# Side-chain changes in a minibinder against a DUF4286 domain-containing protein

The target was a DUF4286 domain-containing protein from Actinomycetes.

Target sequence: MTKFHYVVLTNPVTGREDEFNDWYSNTHVHDVLRVPGFVAAQRFELAGAAQRAEPPYPWSYLALYEIETDDLPSVMDDLARRYNTDDMVISESMHPERLGLIYEAITDRHEAPAQAKS

Starting binder sequence: SEKEKRKKEFLIVGRLMAVIIGTEFDLLMNVRQGKEEEDFLELLEKVEEVRELIKEAYEEGDLARSYAEGFLAWLEELEEDIEEAVEEARKR

Backbone model:
């Protein structure tokens, strides 16, 4: 099976951040993981320091999904069938402008070697 | 200032990518859920809004010609896909 990462960048609707994060972390991530082919997910918030770009930043949140499949179109079709239905409720607290891109793995996963402590 | 021009263009490019990619997903969602013709026509309205945004940003000097040409070509392909979906919905 081929490995992919689905990179999803989002924002809450202004003033609805708590609702957005509660829905995303406690409901949405799990609904997406029910789609066959999705094998892992993790959410991230934009780090507060050391960004190369200066503010404003277009997106404050990342959901990173891992997909393993021999038929990526079928996985994404299944996601699209569920999206904004009873099987995958989409909160109105998520801003509609979002960026989702899928990247295919082109190497094995590389891990850093063990490091001596200084 | 050149740094301010690059930053403004960067934000415009990011927004254009997000809106176009988001519209492509909305098209896939509408197709896979068997949505009605009107739902696809709403996507064509979004395409026109994006087209005007691209042209305005280029005319004001906020978006380089190569970006404008690339986004317009991408948008044209999306428009063709949406028009096909409208036609398929009409047959239902």
């Amino acid at each position: 099976m081929t490995k992919f990462h689905y990179v999803v960048l989002t924002n809450p609707v202004t003033g609805r951040e708590d609702e957005f994060n509660d829905w995303y972390s406690n409901t949405h991530v799990h609904d997406v993981l029910r789609v066959p082919g999705f094998v892992a997910a993790q959410r991230f918030e934009l780090a507060g320091a050391a960004q190369r770009a200066e503010p404003p930043y277009p997106w404050s949140y990342l959901a990173l999904y891992e997909i393993e499949t021999d038929d990526l179109p079928s996985v994404m079709d299944d996601l699209a069938r569920r999206y904004n239905t009873d099987d995958m409720v989409i909160s109105e607290s998520m801003h509609p402008e979002r960026l989702g891109l899928i990247y295919e793995a082109i190497t094995d996963r590389h891990e850093a070697p063990a490091q001596a402590k200084s | 200032s050149e740094k301010e021009k690059r930053k403004k263009e960067f934000l415009i490019v990011g927004r254009l990518m997000a809106v176009i990619i988001g519209t492509e997903f909305d098209l896939l969602m509408n197709v896979r859920q068997g949505k009605e013709e009107e739902d696809f026509l709403e996507l064509l309205e979004k395409v026109e809004e994006v087209r005007e945004l691209i042209k305005e940003a280029y005319e004001e000097g906020d978006l380089a010609r190569s970006y404008a040409e690339g986004f317009l070509a991408w948008l044209e392909e999306l428009e063709e896909d949406i028009e096909e979906a409208v036609e398929e919905a009409r047959k239902r």

All structures and effects on binding described here were computed, and none was measured.

## R32N

The first design, R32N, was expected to enhance affinity over the start and became the running best. Arg32, on the binder's first helix, had formed a salt bridge with target Asp77, but it also held a positive charge near target Arg81. Asn32 hydrogen-bonded to Asp77 and still lay against target Ala80 and Arg81, while binder Leu28 gained contact with target Met76. A neutral amide probably suited a spot flanked by opposite charges.

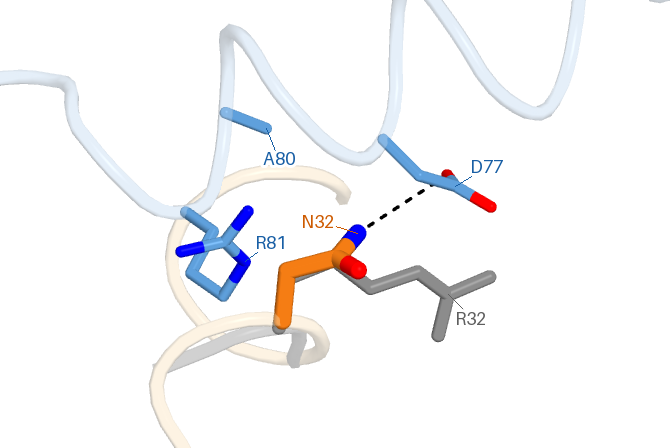
R32N beside target Asp77, Ala80 and Arg81, with the old side chain in gray, the new one in orange and target residues in blue. In every panel, a dashed line is a polar contact in that particular model; the discussion ignores those that don't recur across predictions.

## N32L

Putting leucine at the same position, N32L, was expected to reduce affinity. Although close to asparagine in size, leucine had no polar group to offer target Asp77. It touched that residue and target Arg81 but lost the hydrogen bond and the contact with target Ala80, and binder Leu28 came away from target Met76. Asn32 stayed.

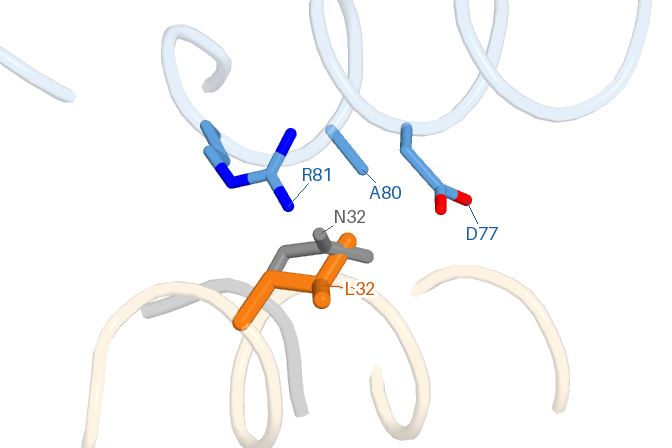
N32L with target Asp77, Ala80 and Arg81.

## M29V

M29V was predicted to enhance affinity and was carried forward. About a turn from position 32, binder Met29 had rested against target Tyr83 alone, whereas Val29 met both Tyr83 and Ala80. The short, branched side chain seemed to fit this patch more closely, and it would also have less flexibility to give up on binding.

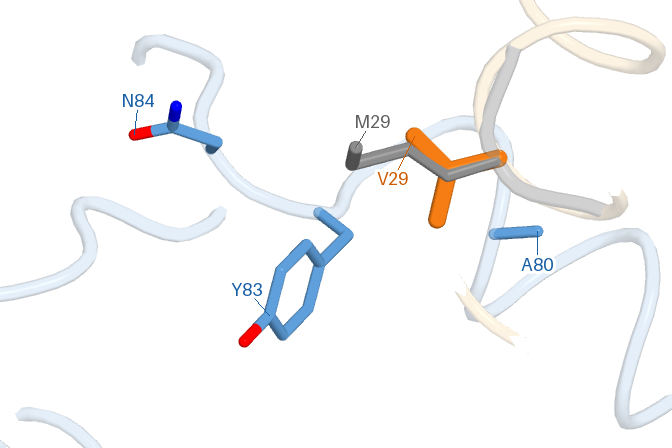
M29V near target Ala80, Tyr83 and Asn84.

## D26W

With D26W, the expected affinity fell sharply, and the change was dropped. Binder Asp26 had formed a salt bridge with Arg98 in a target loop. The tryptophan design could not be placed reliably on the target, so its contacts were unknown. Loss of the charge pair, the bulk of the indole, or both could have been responsible.

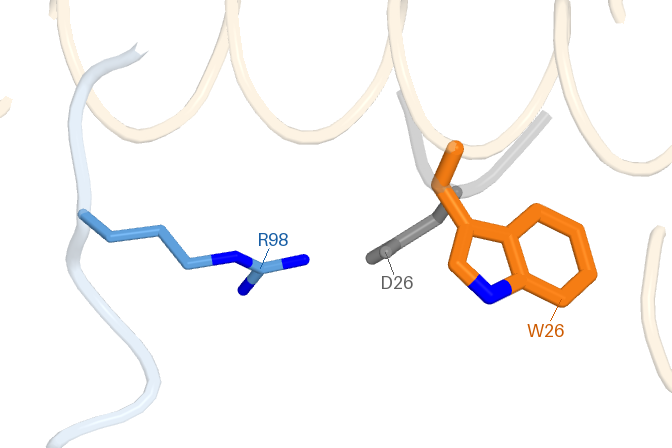
D26W laid onto the earlier design's pose, beside target Arg98.

## N32D

The N32D design was expected to reduce affinity, leaving the running best as it was. In that model, binder Asn32 hydrogen-bonded to both Asp77 and Arg81 of the target. Aspartate had nearly the same shape and still touched target Asp77 and Ala80, but it made neither bond. Its negative charge sat close to Asp77, and the likely repulsion was not offset by any salt bridge to Arg81.

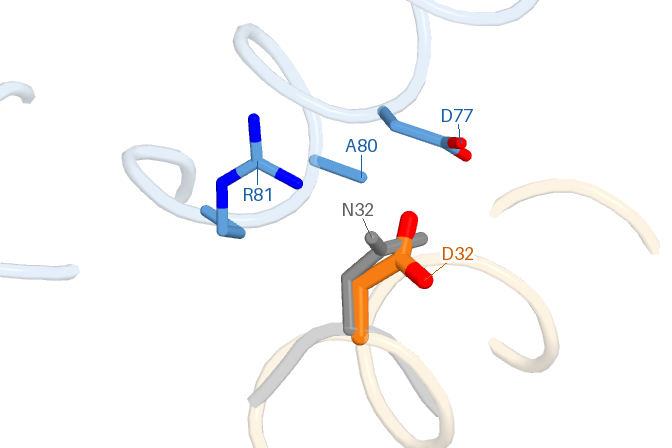
N32D alongside target Asp77, Ala80 and Arg81.

## M17Y

M17Y left the predicted affinity about the same. Binder Met17 lay against Leu99 on a target strand, and the tyrosine only grazed that residue. Loosening this contact at no evident cost suggested that it contributed little. The running best kept methionine.

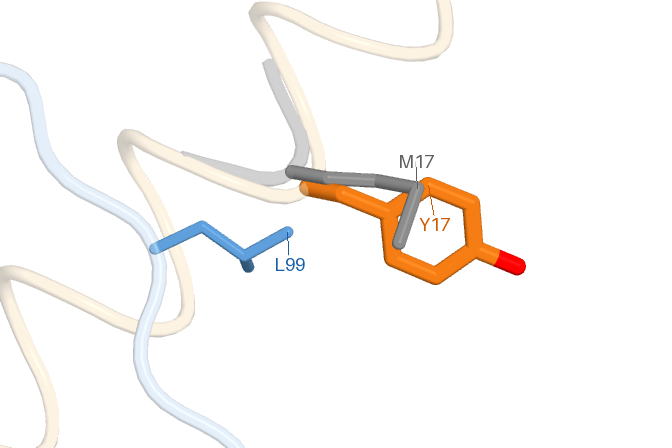
M17Y next to target Leu99.

## Q33W

A large reduction in affinity was expected from Q33W. Binder Gln33 had leaned on target Arg81 and hydrogen-bonded to the backbone of Ala80, Arg81 and Tyr83, where a target helix gave way to a loop. Helix ends expose backbone groups that an amide can satisfy well. With tryptophan, no dependable arrangement of the complex emerged, plausibly because the rigid ring could not reproduce those bonds. Gln33 was retained.

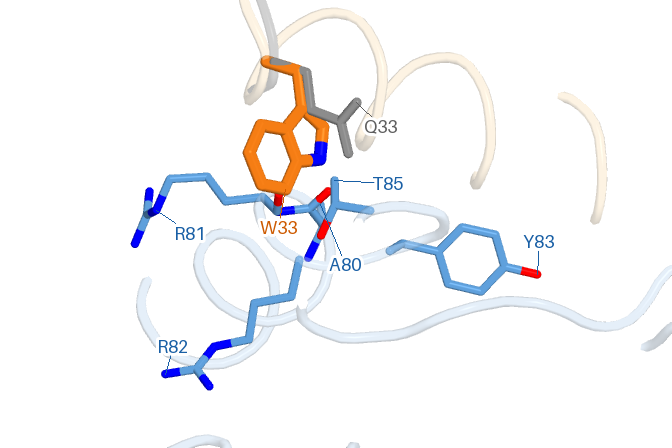
Q33W superimposed on the earlier design's pose, with target Ala80, Arg81, Arg82, Tyr83 and Thr85.

## N32S

Shortening the side chain with N32S was expected to reduce affinity. Binder Ser32 remained against target Ala80 and Arg81, but it lost touch with target Asp77 and made none of asparagine's hydrogen bonds. Polarity alone was apparently insufficient without the length to reach a partner, and asparagine stayed in place.

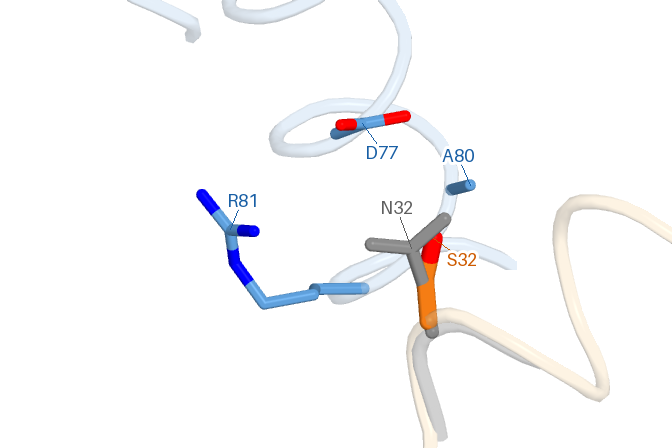
N32S shown with target Asp77, Ala80 and Arg81.

## F10W

For F10W, the prediction was essentially unchanged affinity. Binder Phe10 had touched Pro58 in a target loop, while the larger tryptophan found no consistent partner. Binder Arg15 also lost its packing against target Glu97, as did binder Ile21 against target Leu99. The contacts did not explain why these losses cost so little. The change was not kept.

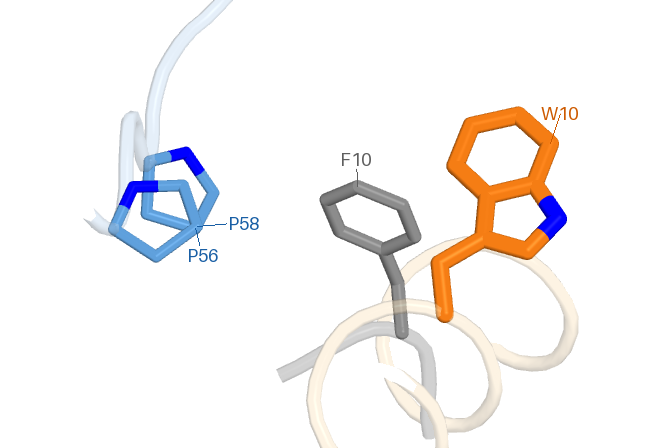
F10W near target Pro56 and Pro58.

## K7R

Exchanging one positive residue for another, K7R, was expected to make little difference to affinity. Lys7, near the start of the binder's first helix, rested on target Pro56, and arginine only brushed Pro55 and Pro56. The exact fit at this end of the interface seemed unimportant, and lysine remained in the running best.

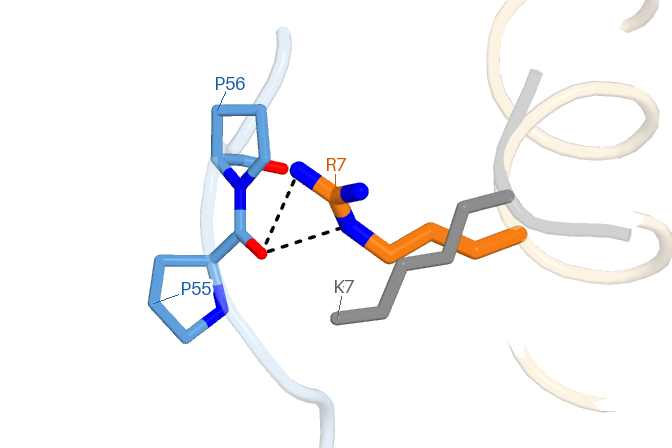
K7R beside target Pro55 and Pro56.

## V29Y

V29Y was expected to reduce affinity greatly and was set aside. Binder Val29 had sat against target Ala80 and Tyr83, but the tyrosine design had no trustworthy position on the target. Since flexible methionine had been accommodated and compact valine had done better, the likeliest reading was that a large, rigid ring did not fit here.

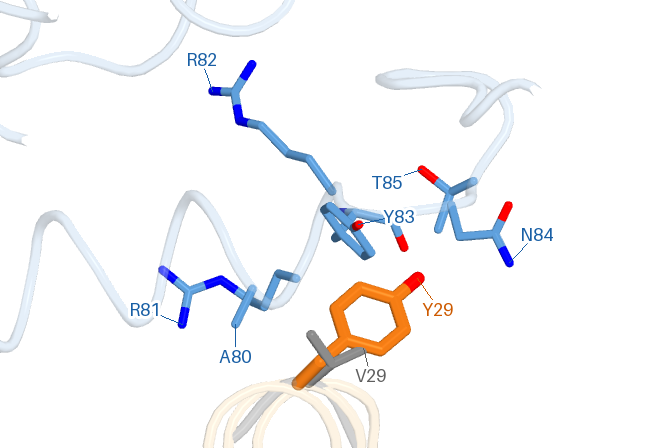
V29Y laid onto the earlier design's pose, with the target stretch from Ala80 to Thr85.

## A18L

The predicted effect of A18L was to reduce affinity. Both alanine and leucine contacted target Trp59, but with leucine, binder Leu11, Arg15 and Met17 lost their packing against target Pro56, Glu97 and Leu99, respectively. The larger side chain may have propped the helix away from the surface at its neighbours' expense. Ala18 was kept.

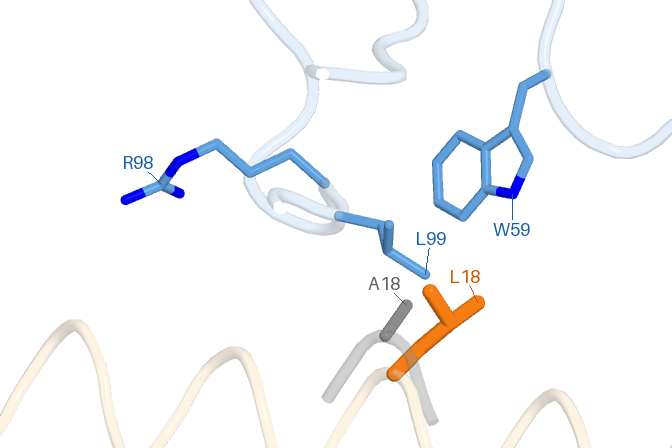
A18L among target Trp59, Arg98 and Leu99.

## N32W

N32W brought a steep drop in expected affinity and was not adopted. Binder Trp32 still hydrogen-bonded to target Asp77 and touched target Arg81, but the bond to Arg81 and the contact with target Ala80 were gone. Binder Met17 also parted from target Leu99, and binder Leu28 from target Met76. A bond to Asp77 was evidently not enough when the side chain's bulk disturbed the surrounding fit.

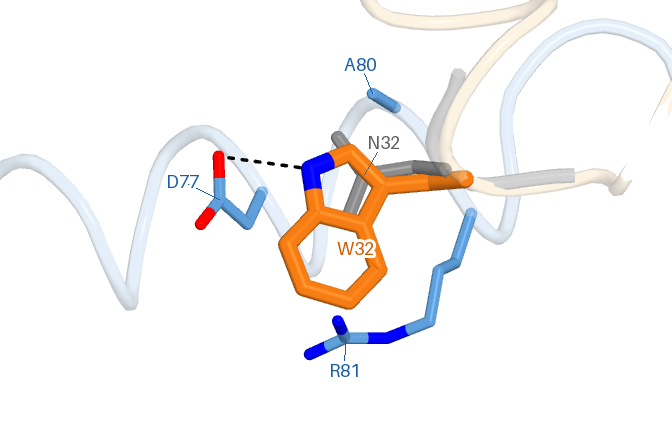
N32W with target Asp77, Ala80 and Arg81.

## G14Q

Adding a side chain through G14Q was expected to enhance affinity, and this design became the running best. Binder Gly14 had made only glancing contact with target Trp59. Glutamine reached across to hydrogen-bond with Trp59 and lay against target Pro58, apparently using space that glycine had left empty. Replacing glycine may also have steadied the binder's helix.

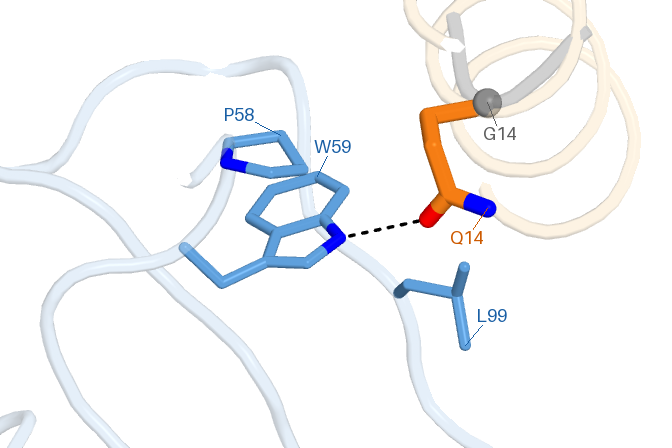
G14Q near target Pro58, Trp59 and Leu99.

## K7D + I21N

Together, K7D + I21N were expected to enhance affinity, and both were carried forward. Binder Ile21 had made hydrophobic contact with Leu99 and Leu101 on the target strand. Asn21 kept Leu99, gave up Leu101 and hydrogen-bonded to the backbone of target Gly100. Nearby, binder Ala18 gained contact with target Glu97.

In the preceding model, binder Lys7 had a salt bridge to target Glu54 and a hydrogen bond to the backbone of target Pro55. Asp7 kept only the contact with target Pro56, and binder Lys3 lost its own bridge to Glu54. The new backbone bond at position 21 was a plausible source of the gain, but neither change was tried alone, so the credit belonged to the pair.

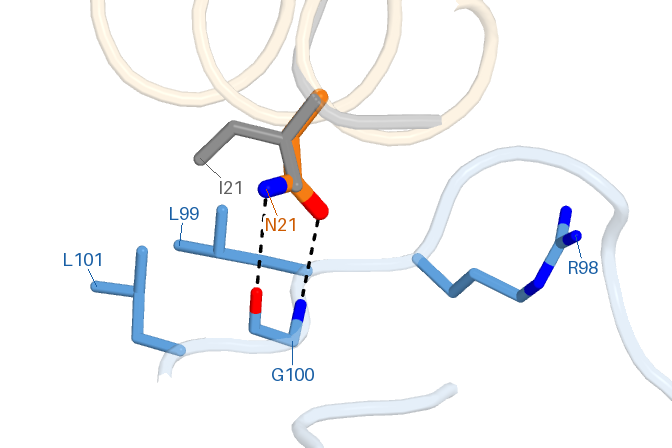
I21N with target Arg98, Leu99, Gly100 and Leu101.

## N21D + F25D

The pair N21D + F25D was expected to reduce affinity, and neither change was kept. Binder Asp21 preserved asparagine's contacts with target Leu99 and Gly100. Binder Phe25 had covered target Leu79 and Tyr83, whereas Asp25 formed a salt bridge with target Arg98, and binder Asp26 lost its bridge to that arginine. Binder Leu28 also left target Met76, although binder Phe10 picked up target Pro56.

The design seemed to have surrendered hydrophobic contact merely to exchange one salt bridge for another. A cost from the added charge at position 21 could not be excluded.

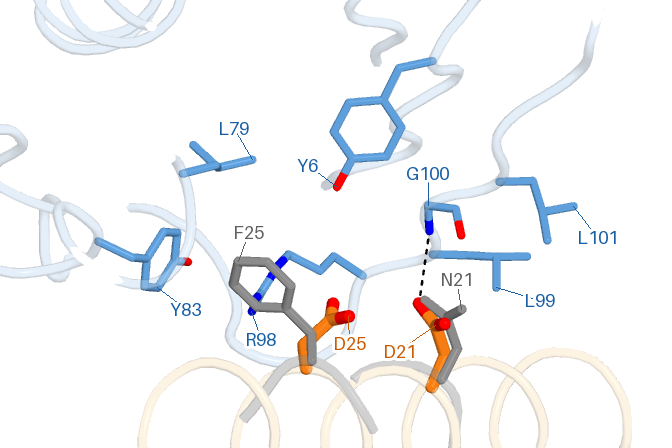
N21D + F25D among target Tyr6, Leu79, Tyr83 and Arg98 through Leu101.

## G22D + N32W

Expected affinity went down with G22D + N32W, so the running best stood. Binder Gly22 had scarcely reached target Arg98. Asp22 formed a salt bridge with it, but again the bridge from binder Asp26 disappeared. Binder Trp32 kept the hydrogen bond to target Asp77 and lost target Ala80, while binder Lys3 gained a bond to the backbone of target Pro55. Tryptophan's earlier result made it the likelier cause, though the background had since changed and the effect of Asp22 could not be separated.

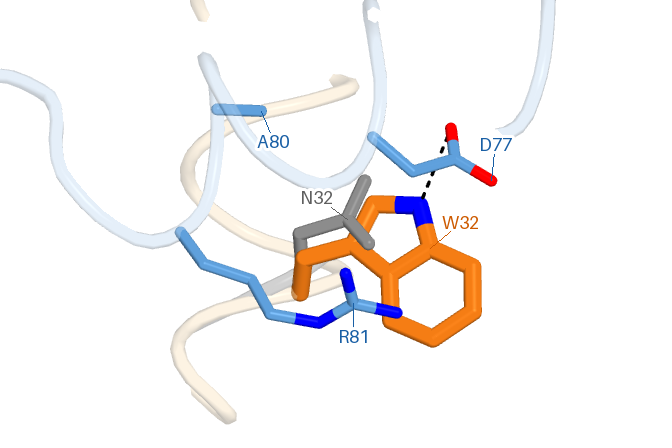
The N32W change of this pair, beside target Asp77, Ala80 and Arg81.

## D7I

No appreciable shift in affinity was expected from D7I. Isoleucine rested on target Pro56 just as binder Asp7 had. That an acidic and a hydrophobic side chain served about equally pointed again to a permissive position. Asp7 remained.

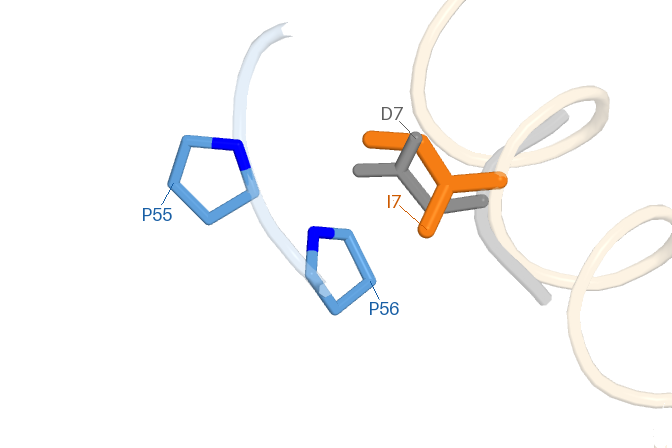
D7I next to target Pro55 and Pro56.

## V19L

V19L was predicted to leave affinity much as it was and was not carried forward. Binder Val19 and its leucine replacement both lay against Glu97 in a target loop, and the extra carbon found no new partner.

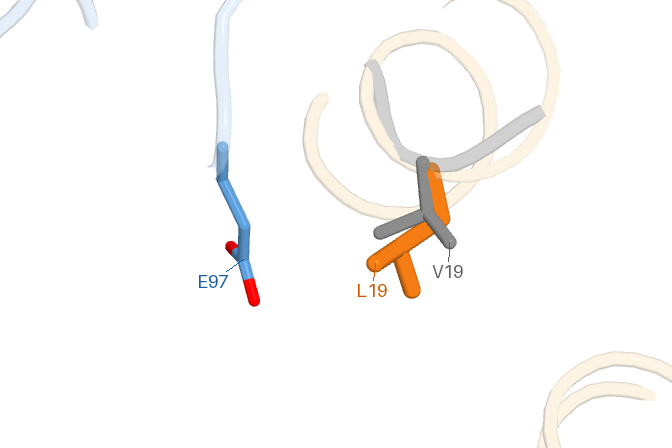
V19L beside target Glu97.

## The overall best design

The best design carried K7D + G14Q + I21N + M29V + R32N. It was expected to enhance affinity greatly over the start, and its interface was modelled with confidence.

Final binder sequence: SEKEKRDKEFLIVQRLMAVINGTEFDLLVNVNQGKEEEDFLELLEKVEEVRELIKEAYEEGDLARSYAEGFLAWLEELEEDIEEAVEEARKR

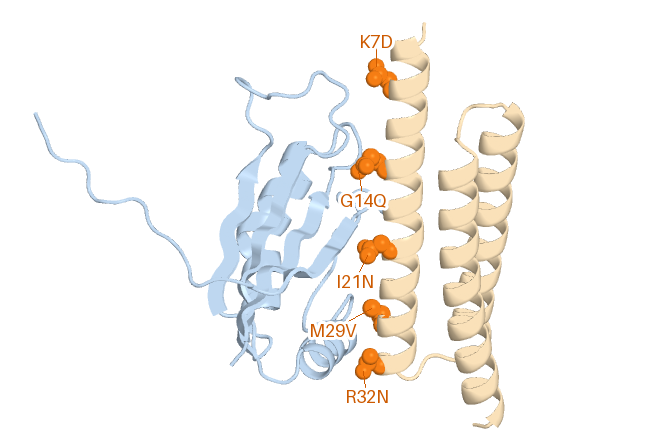
The whole final complex, with the target in pale blue, the binder in pale orange and the side chains that differ from the start as orange spheres.

## What the predictions favored

The binder's first helix carried the interface. Opposite the target stretch from Met76 to Tyr83, the predictions favored a compact hydrophobic residue at binder position 29 and neutral amides at 32 and 33. Asn32 reached target Asp77 and Ala80 without bringing like charges together, and Gln33 bonded to the target backbone. Binder Phe25 and Leu28 supplied hydrophobic contact alongside them, though neither was varied alone.

In the middle of the helix, the favored arrangement had an acid at binder position 26 for target Arg98, a small residue at 18, and glutamine at 14 to reach target Pro58 and Trp59. Binder Asn21, bonded to the backbone of target Gly100, was supported only as part of a pair. Binder positions 7, 10, 17 and 19 tolerated the single changes tried without benefiting from them.

The predictions most strongly disfavored large aromatic residues at binder positions 26, 29, 32 and 33. They also argued against extra bulk at 18, and against a charged, purely hydrophobic or overly short side chain at 32. Designs that offered target Arg98 another acid lost the existing salt bridge as they gained the new one, and neither improved the predicted affinity.